# Reading a Binder Against an Exposed Tryptophan

Start with a tryptophan. It sits out on a loop of the target, a broad aromatic surface next to helices that carry greasy side chains and a good many positive charges. Any binder that settles here has to answer both the grease and the charge.

The target is UPF0102 protein COB24_04100, from Alphaproteobacteria, and the stretch shown may be one domain of it. The binder is a minibinder of 94 residues.

Target sequence: MNFTGKRKSEFIGRMAERFAIVYMLFKGYRCIALRYKCFAGEIDLIFKRGQSVVFCEVKYRTRKDTLLYSVTPTQKKRIRRAAEFWLAQQHQSQHVRQGRPVRQGRPVRHNIRFDFIGLTLWQKPIHIKNAF

Starting design: DIEEAIIRYFDLLLGEAQDFIKNENDDDDDDDDDDDDDYSEVMEEVLFMFFQLLYYLAEDLGNGRLARALYRRLAKFFDPEMLESAYKKFLAAQ

The predicted pose of the binder on its target:
Amino acid sequence: MNFTGKRKSEFIGRMAERFAIVYMLFKGYRCIALRYKCFAGEIDLIFKRGQSVVFCEVKYRTRKDTLLYSVTPTQKKRIRRAAEFWLAQQHQSQHVRQGRPVRQGRPVRHNIRFDFIGLTLWQKPIHIKNAF
Amino acid sequence: DIEEAIIRYFDLLLGEAQDFIKNENDDDDDDDDDDDDDYSEVMEEVLFMFFQLLYYLAEDLGNGRLARALYRRLAKFFDPEMLESAYKKFLAAQ
């Protein structure tokens, strides 16, 4: 019997996530969470580079034309909610720069991004910054 | 340091691919078909993912040295004719 569609799909999805980790390392992003889950939702990957924190969704499709529609509005909401929860858990003063002037009412914040990495069978990866 | 992390995750990718292939050979004892067609198709998809990494590293980032090092790691685990055939198909799709 062939691979079941479910077993192949699960395997390819795991490979795509690991592929995205290496791909983002090439760009200087360090993976700080893989398959983060909380009550509000889940996030495939969380990356950091300097002050940027990137919440990333990874999709694999055999055809490019279906790739950009693979993240639904509902899934985008769940990712954003999970990101808010993750950020709240990471709120610590240790990321405050020594001697950094923090003005009242305008604190320095990390750059937050929601990126999409799309993989297809035949073409280079698609990385869309600020995809949602 | 970054190169060490890249190599480590690349090796994890390789190991995961090999473990999946091994589990399919050990756990699926049903010989309904020859399994060569399905096995070959999965292997080709896996190789394309690796080729995408190497291609990006060499062509877009200009790091041919690391790309060749990673290719050598890949080549230890795959038949040379299969690897060359899959690479040609990958390049034709670019």

Every structure and every binding effect here was computed; none was measured. Whether any of these designs really binds is unknown.

That tryptophan is W122. Around it, the target offers F11, M15, F19, V22, L25 and F26 from its helices, with R7, K8, R14 and R18 supplying positive charge. In the starting design, the binder's helix 1 and helix 2 cover most of this surface, and helix 4 reaches W122. Each design below is compared with the current lead, which at first is the starting design.

## 1. D28S

The first edit is D28S, in the binder's long acidic loop. It is predicted to leave the complex about as stable as before, so the starting design remains the current lead.

D28 has no steady contact with the target, and neither does S28. The edit swaps a negative charge for a small polar side chain, but out here there is probably no partner close enough to notice.

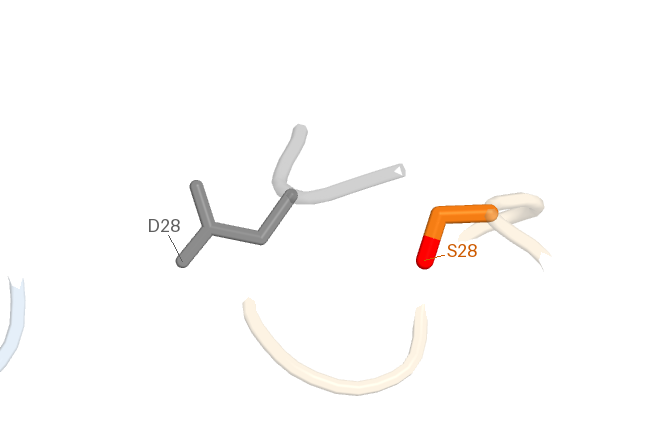
Close-up of D28S, with the old side chain in gray and the new one in orange, the old binder laid onto the new pose; no target residue is close enough to be drawn in blue. These views use one predicted model apiece and draw its polar contacts as dashes; only those that persist from model to model count as bonds in the text.

## 2. V42I and L53W

Two edits arrive together, V42I and L53W, both on the binder's helix 2. The model finds this design far less likely to bind than the current lead, which stays as it is.

In the lead, V42 rests against the target's K8 and F11, while L53 sits among F19, V22, Y23 and F26. The new design has no placement the model trusts, so we can't read new contacts from it. V42I adds only a little bulk; L53W adds a lot, and a large ring may not fit where leucine already has four neighbors. That is an inference, and the pair was never separated.

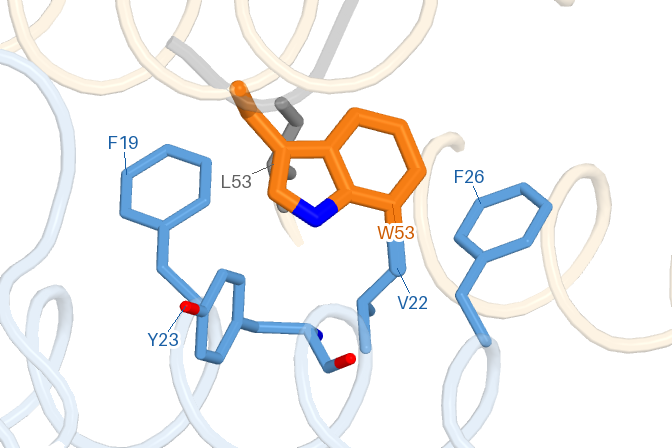
Close-up of L53W, with the target's F19, V22, Y23 and F26.

## 3. D38A and Q52V

Next come D38A, near the start of helix 2, and Q52V, further along the same helix. Together they are predicted to stabilize the complex strongly, and this design becomes the current lead.

D38 had no steady contact; A38 now lies against the target's K8. Q52 touched F19 and its side chain hydrogen-bonded to the backbone of T120 and Q123. V52 gives up those hydrogen bonds, keeps F19 and adds P125. Elsewhere, the binder's F20 reaches K8, E44 reaches W122 and E45 reaches I12, though L13 lets go of F19.

A likely reason is that greasy valine suits F19 and P125 better than a polar amide does. Still, the two edits share the credit.

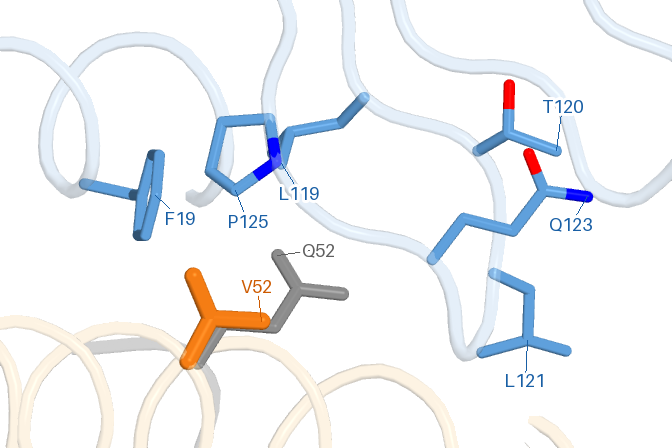
Close-up of Q52V, with the target's F19, L119, T120, L121, Q123 and P125.

## 4. L13M

Now a single edit on helix 1, L13M. It is predicted to stabilize the complex, by a plain margin rather than a huge one, and it is carried forward in the new current lead.

L13 lies against the target's M15 and R18. M13 keeps both and also touches F19, the contact that leucine had lost in the previous design. Methionine is longer and more flexible than leucine but still greasy, which probably helps it reach all three. Since this edit stands alone, the predicted gain belongs to it.

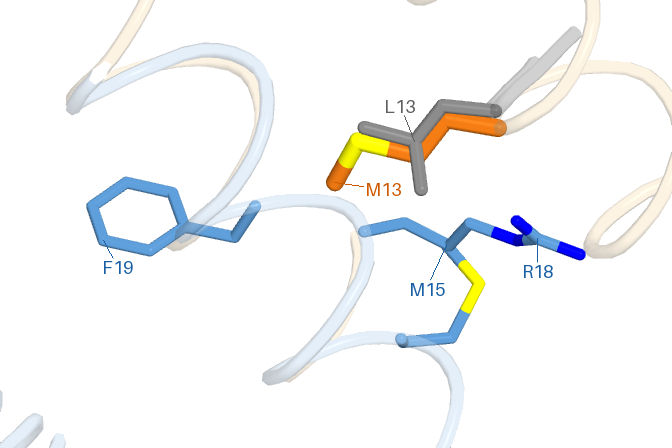
Close-up of L13M, with the target's M15, R18 and F19.

## 5. F20V and M49K

Here F20V on helix 1 is paired with M49K on helix 2. By the model, this design is less likely to bind, and the current lead holds.

F20 touches the target's K8 and F11; V20 keeps only F11. M49 sits in the middle of things, against M15, A16, F19, Y60 and L119. K49 leaves all five and lies against L121 and W122 instead. The whole pose shifts, too: the binder's E16 loses its salt bridge with R14, E24 loses its own with R7, and V42 leaves F11, while I6 and Y9 pick up contacts with V22 and L25.

The likeliest trouble is a charged lysine placed where the surroundings are mostly greasy, but F20V may contribute.

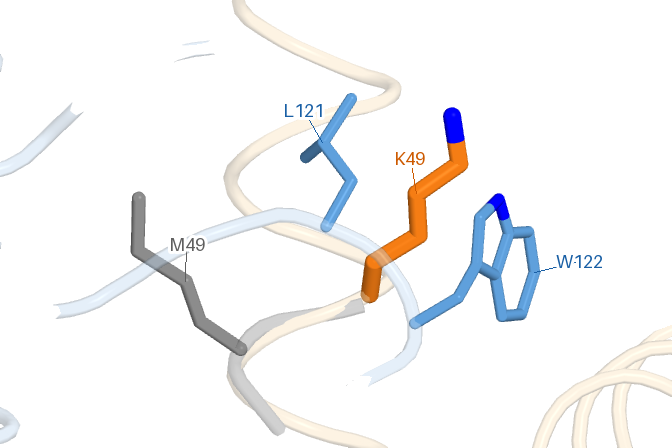
Close-up of M49K, the old binder laid onto the new pose, with the target's L121 and W122.

## 6. Y39Q

The edit is Y39Q, at the beginning of helix 2. The predicted stability of the complex hardly moves, and the current lead is unchanged.

Y39 only brushes the target's K8, and Q39 has no steady contact at all. Far away on helix 1, the binder's I2 gains a touch on L25. So an aromatic ring disappears here at no predicted cost, presumably because it was doing so little at the interface.

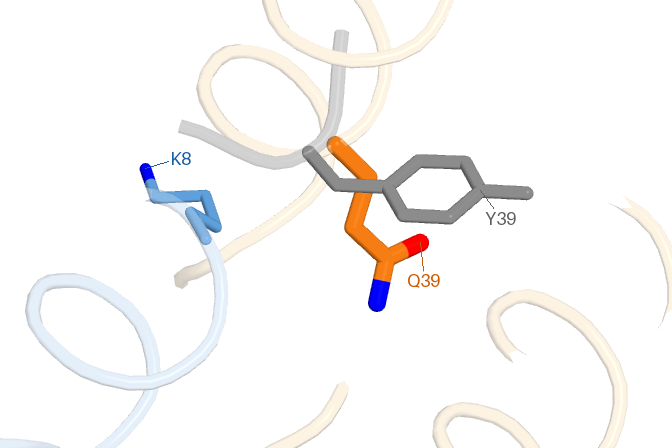
Close-up of Y39Q, with the target's K8.

## 7. F50D and K89L

This design carries F50D on helix 2 and K89L on helix 4. It is predicted to destabilize the complex severely, so neither edit goes forward.

In the current lead, F50 rests on the target's M15, and K89 lies along W122. For the edited design the model gives no placement worth trusting, so the new contacts stay unknown. One plausible reading is that aspartate, small and charged, is a poor replacement for a phenylalanine facing a greasy methionine. K89L came along as well, and nothing here tells us its share.

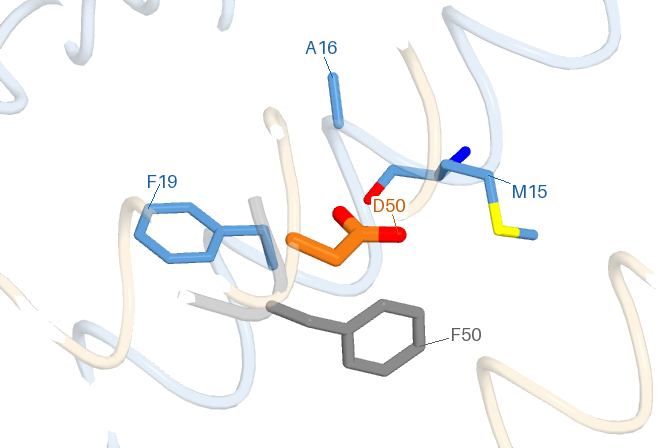
Close-up of F50D, with the target's M15, A16 and F19.

## 8. E45W and L57H

Two helix 2 edits again: E45W and L57H. The complex is predicted to be less stable with them, and the current lead stays put.

The contacts alone would not suggest it. E45 touches the target's I12, Y60 and L121 and hydrogen-bonds to Y60. W45 touches those three plus R61, L119 and T120, but the hydrogen bond goes. H57 keeps L57's contact with F26. Nearby, the binder's V46 leaves M15 and M49 leaves Y60, while Y9, F20 and E44 each gain a contact.

Perhaps the bulky tryptophan crowds its neighbors, but the pair leaves that open. More contacts do not always mean a better predicted fit.

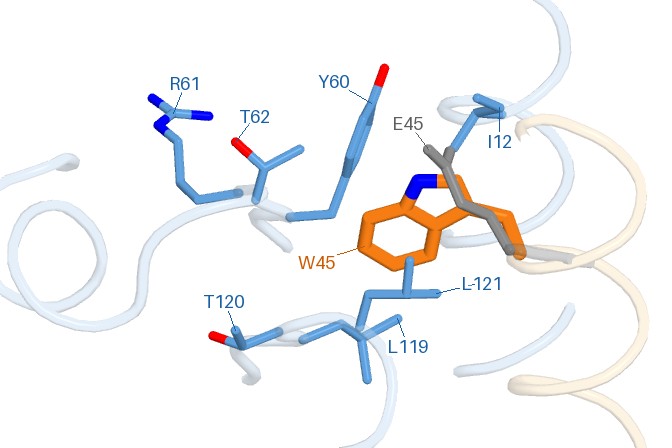
Close-up of E45W, with the target's I12, Y60, R61, T62, L119, T120 and L121.

## 9. Q94R

At the binder's very last residue, the edit is Q94R. The model sees no real difference in binding, and the current lead continues.

Q94 lies loosely near the target's W122 and K124. R94 makes no steady contact with either. Arginine and K124 are both positive, so there is little reason for them to pair, and the weak contact that is lost seems to have counted for little.

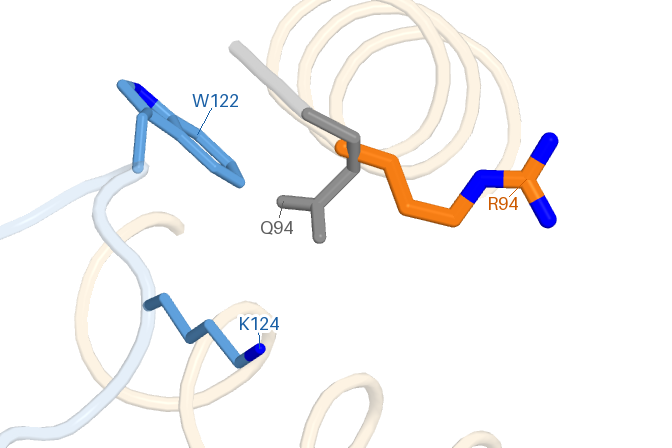
Close-up of Q94R, with the target's W122 and K124.

## 10. D29E and M49Q

D29E, in the acidic loop, comes with M49Q on helix 2. This design is far less likely to bind, by the model, and the current lead survives.

D29 has only a loose touch on the target's T4, and E29 loses it. At position 49, methionine's five neighbors shrink to two: Q49 keeps M15 and L119, drops F19 and Y60, and meets A16 through a side-chain hydrogen bond to its backbone. The binder's V46 also leaves M15, while F20 gains R7.

We have now seen lysine and glutamine at 49, each with a different companion edit, and both designs are predicted to be worse. The common thread may be polarity in a mostly greasy spot.

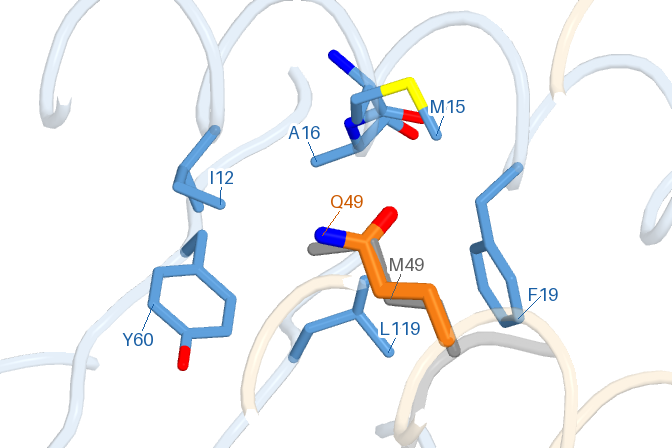
Close-up of M49Q, with the target's I12, M15, A16, F19, Y60 and L119.

## 11. Y56F

The edit is Y56F, on helix 2, and it removes a single hydroxyl. Predicted binding comes out about even, and the current lead keeps its tyrosine.

Y56 lies against the target's Y23 and F26, and F56 does exactly the same. The aromatic ring probably does the work here, since taking away the polar group changes neither the contacts nor the outcome.

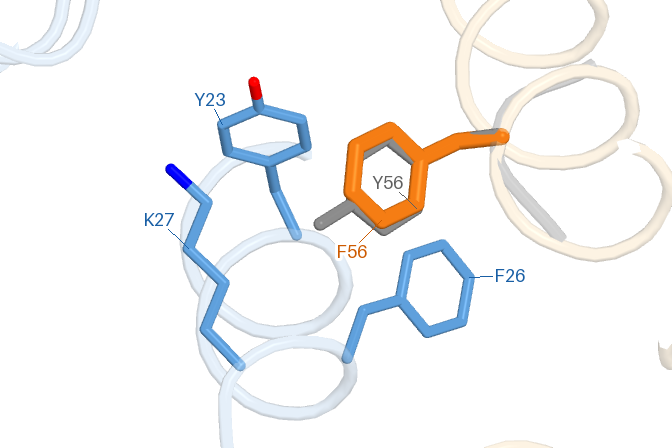
Close-up of Y56F, with the target's Y23, F26 and K27.

## 12. Y9A and A86V

Y9A trims helix 1, while A86V adds a little bulk to helix 4. The pair is predicted to stabilize the complex, plainly though not dramatically, and it becomes the current lead.

Y9 touches the target's I21; A9 is left with loose contact to I21, V22 and L25. On the other side, A86 only grazes W122, whereas V86 lies firmly against it. There are losses as well: the binder's E16 drops its salt bridge with R18, and F90 moves off W122.

Valine's larger greasy surface against W122 is a reasonable explanation, but we can't say how much each edit gives.

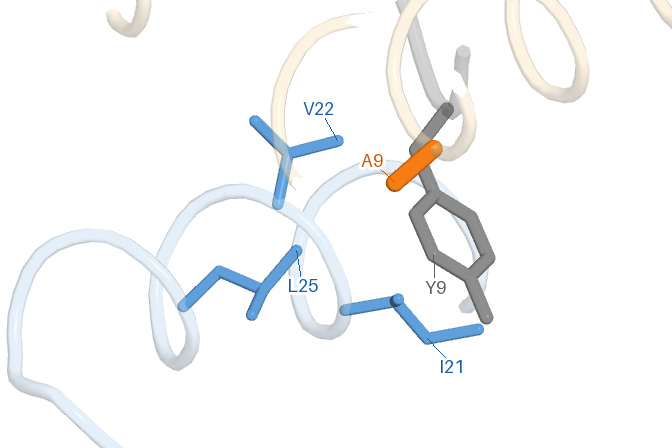
Close-up of Y9A, with the target's I21, V22 and L25.

## 13. I6M

Back on helix 1, the edit is I6M. It is predicted to make no clear difference to stability, so isoleucine stays in the current lead.

I6 rests on the target's L25 and F26, and M6 rests on the same two. Around it, the binder's M13 gains V22, F48 gains L119 and Y56 gains K27, while A5 loses L25. One greasy side chain replaces another of similar size, which probably explains the even result.

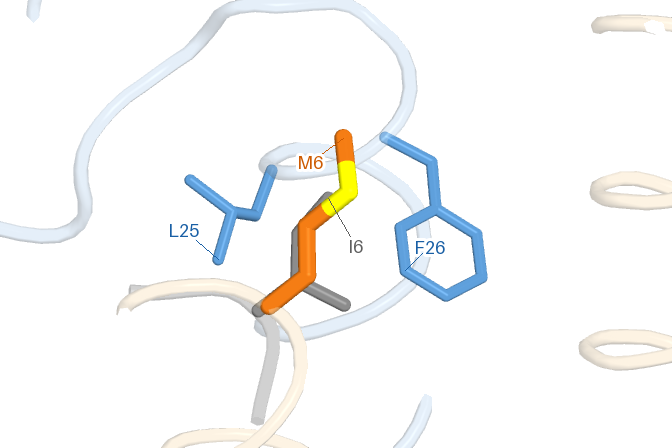
Close-up of I6M, with the target's L25 and F26.

## 14. F20E

F20E puts a negative charge on helix 1. By the model, the design is about as likely to bind as the current lead, which is retained.

F20 lies against the target's F11. E20 still touches F11 and forms salt bridges with R7 and R14. That sounds like a clear gain, yet the prediction doesn't move. Perhaps the new charge pairing only makes up for the lost aromatic surface.

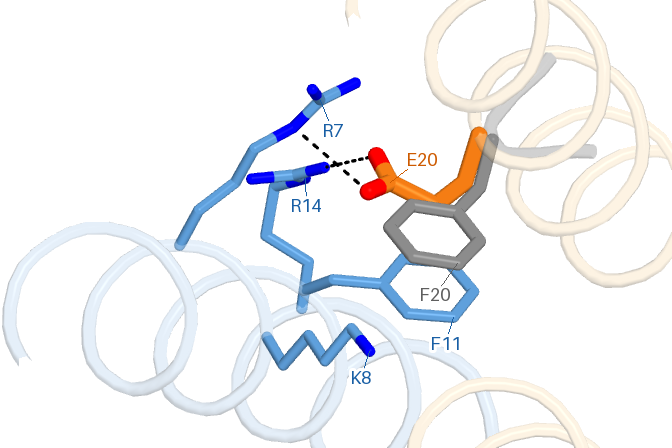
Close-up of F20E, with the target's R7, K8, F11 and R14.

## 15. E45Q

The edit E45Q returns us to helix 2. The complex is predicted to be just about as stable, and the current lead is not replaced.

Both side chains touch the target's I12, Y60 and L121, and both hydrogen-bond to Y60. Glutamine is close to glutamate in size but has no charge, so the negative charge itself seems to matter little at this position.

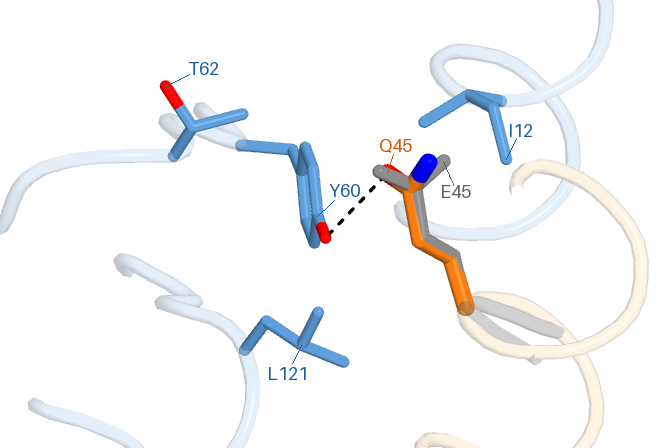
Close-up of E45Q, with the target's I12, Y60, T62 and L121.

## 16. D31G and L57A

D31G sits in the acidic loop, and L57A on helix 2. Together they leave predicted binding roughly where it was, and the current lead stands.

Position 31 has no steady contact before or after. L57 touches the target's F26, and A57, though smaller, still does. The binder's F90 returns to W122, but its R8 comes close to the target's R30, a like charge. With contact to F26 kept, the shorter side chain is apparently enough in this pairing.

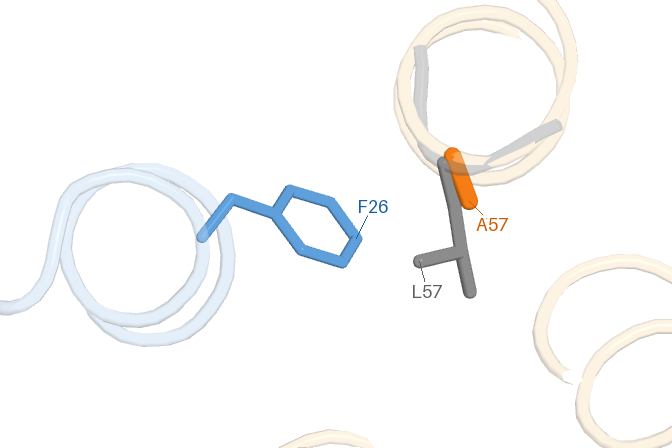
Close-up of L57A, with the target's F26.

## 17. L12F

The edit is L12F, on helix 1. It is predicted to neither stabilize nor destabilize the complex noticeably, and the current lead is kept.

L12 only skims the target's R18. F12 lies against R18, I21 and L34, and the binder's E16 regains its contact and salt bridge with R18. The contacts improve and the prediction does not; nothing in them explains why.

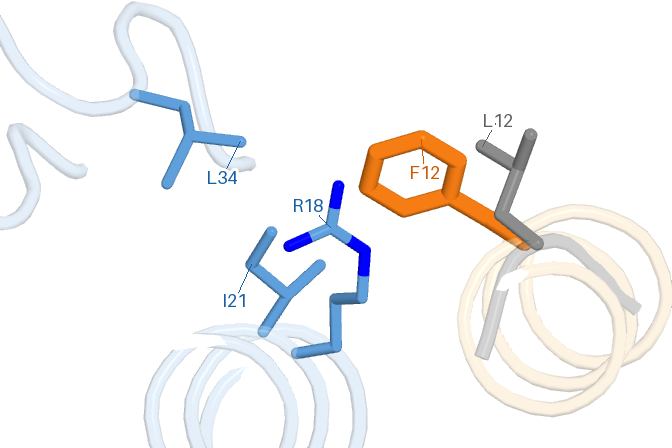
Close-up of L12F, with the target's R18, I21 and L34.

## The best design

The overall best is design 12. It carries D38A, Q52V, L13M, Y9A and A86V, and it is predicted to be far more stable in complex than the starting design.

Final sequence: DIEEAIIRAFDLMLGEAQDFIKNENDDDDDDDDDDDDAYSEVMEEVLFMFFVLLYYLAEDLGNGRLARALYRRLAKFFDPEMLESVYKKFLAAQ

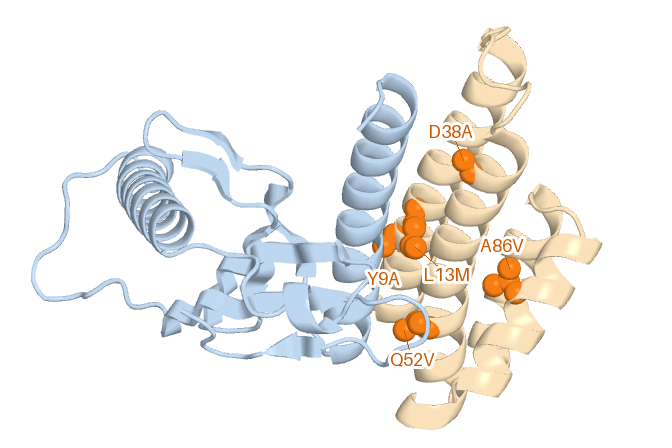
The whole final complex, target in pale blue and binder in pale orange, with the side chains that differ from the start shown as orange spheres.

## What this target wants from a binder

The predictions favor a greasy core on helix 2. Position 49 wants methionine among M15, A16, F19, Y60 and L119; lysine and glutamine there both appear in worse designs, though never alone. Leucine at 53 and phenylalanine at 50 look worth keeping, with the same caution, because the tryptophan and aspartate tried there also came with partners. Valine at 52 suits F19 and P125, in a gain shared with D38A.

On helix 1, methionine at 13 is the clearest single lesson: it covers M15, R18 and F19, and it was tested alone. Position 6 takes isoleucine or methionine against L25 and F26. Position 20 accepts phenylalanine or glutamate, near both F11 and the arginines.

For W122, the predictions favor valine at 86, in a gain shared with Y9A, beside K89 and A93 on helix 4.

Some positions are forgiving. Position 56 needs an aromatic ring, as far as tested, with or without the hydroxyl. Position 45 takes glutamate or glutamine, while tryptophan there came in a worse design. Residues 28, 39 and 94 can change with little predicted effect.

What to avoid, then, is polar or charged side chains in the greasy center, and probably oversized ones where the fit is already close. And don't judge by contacts alone: L12F gains several and is predicted to gain nothing.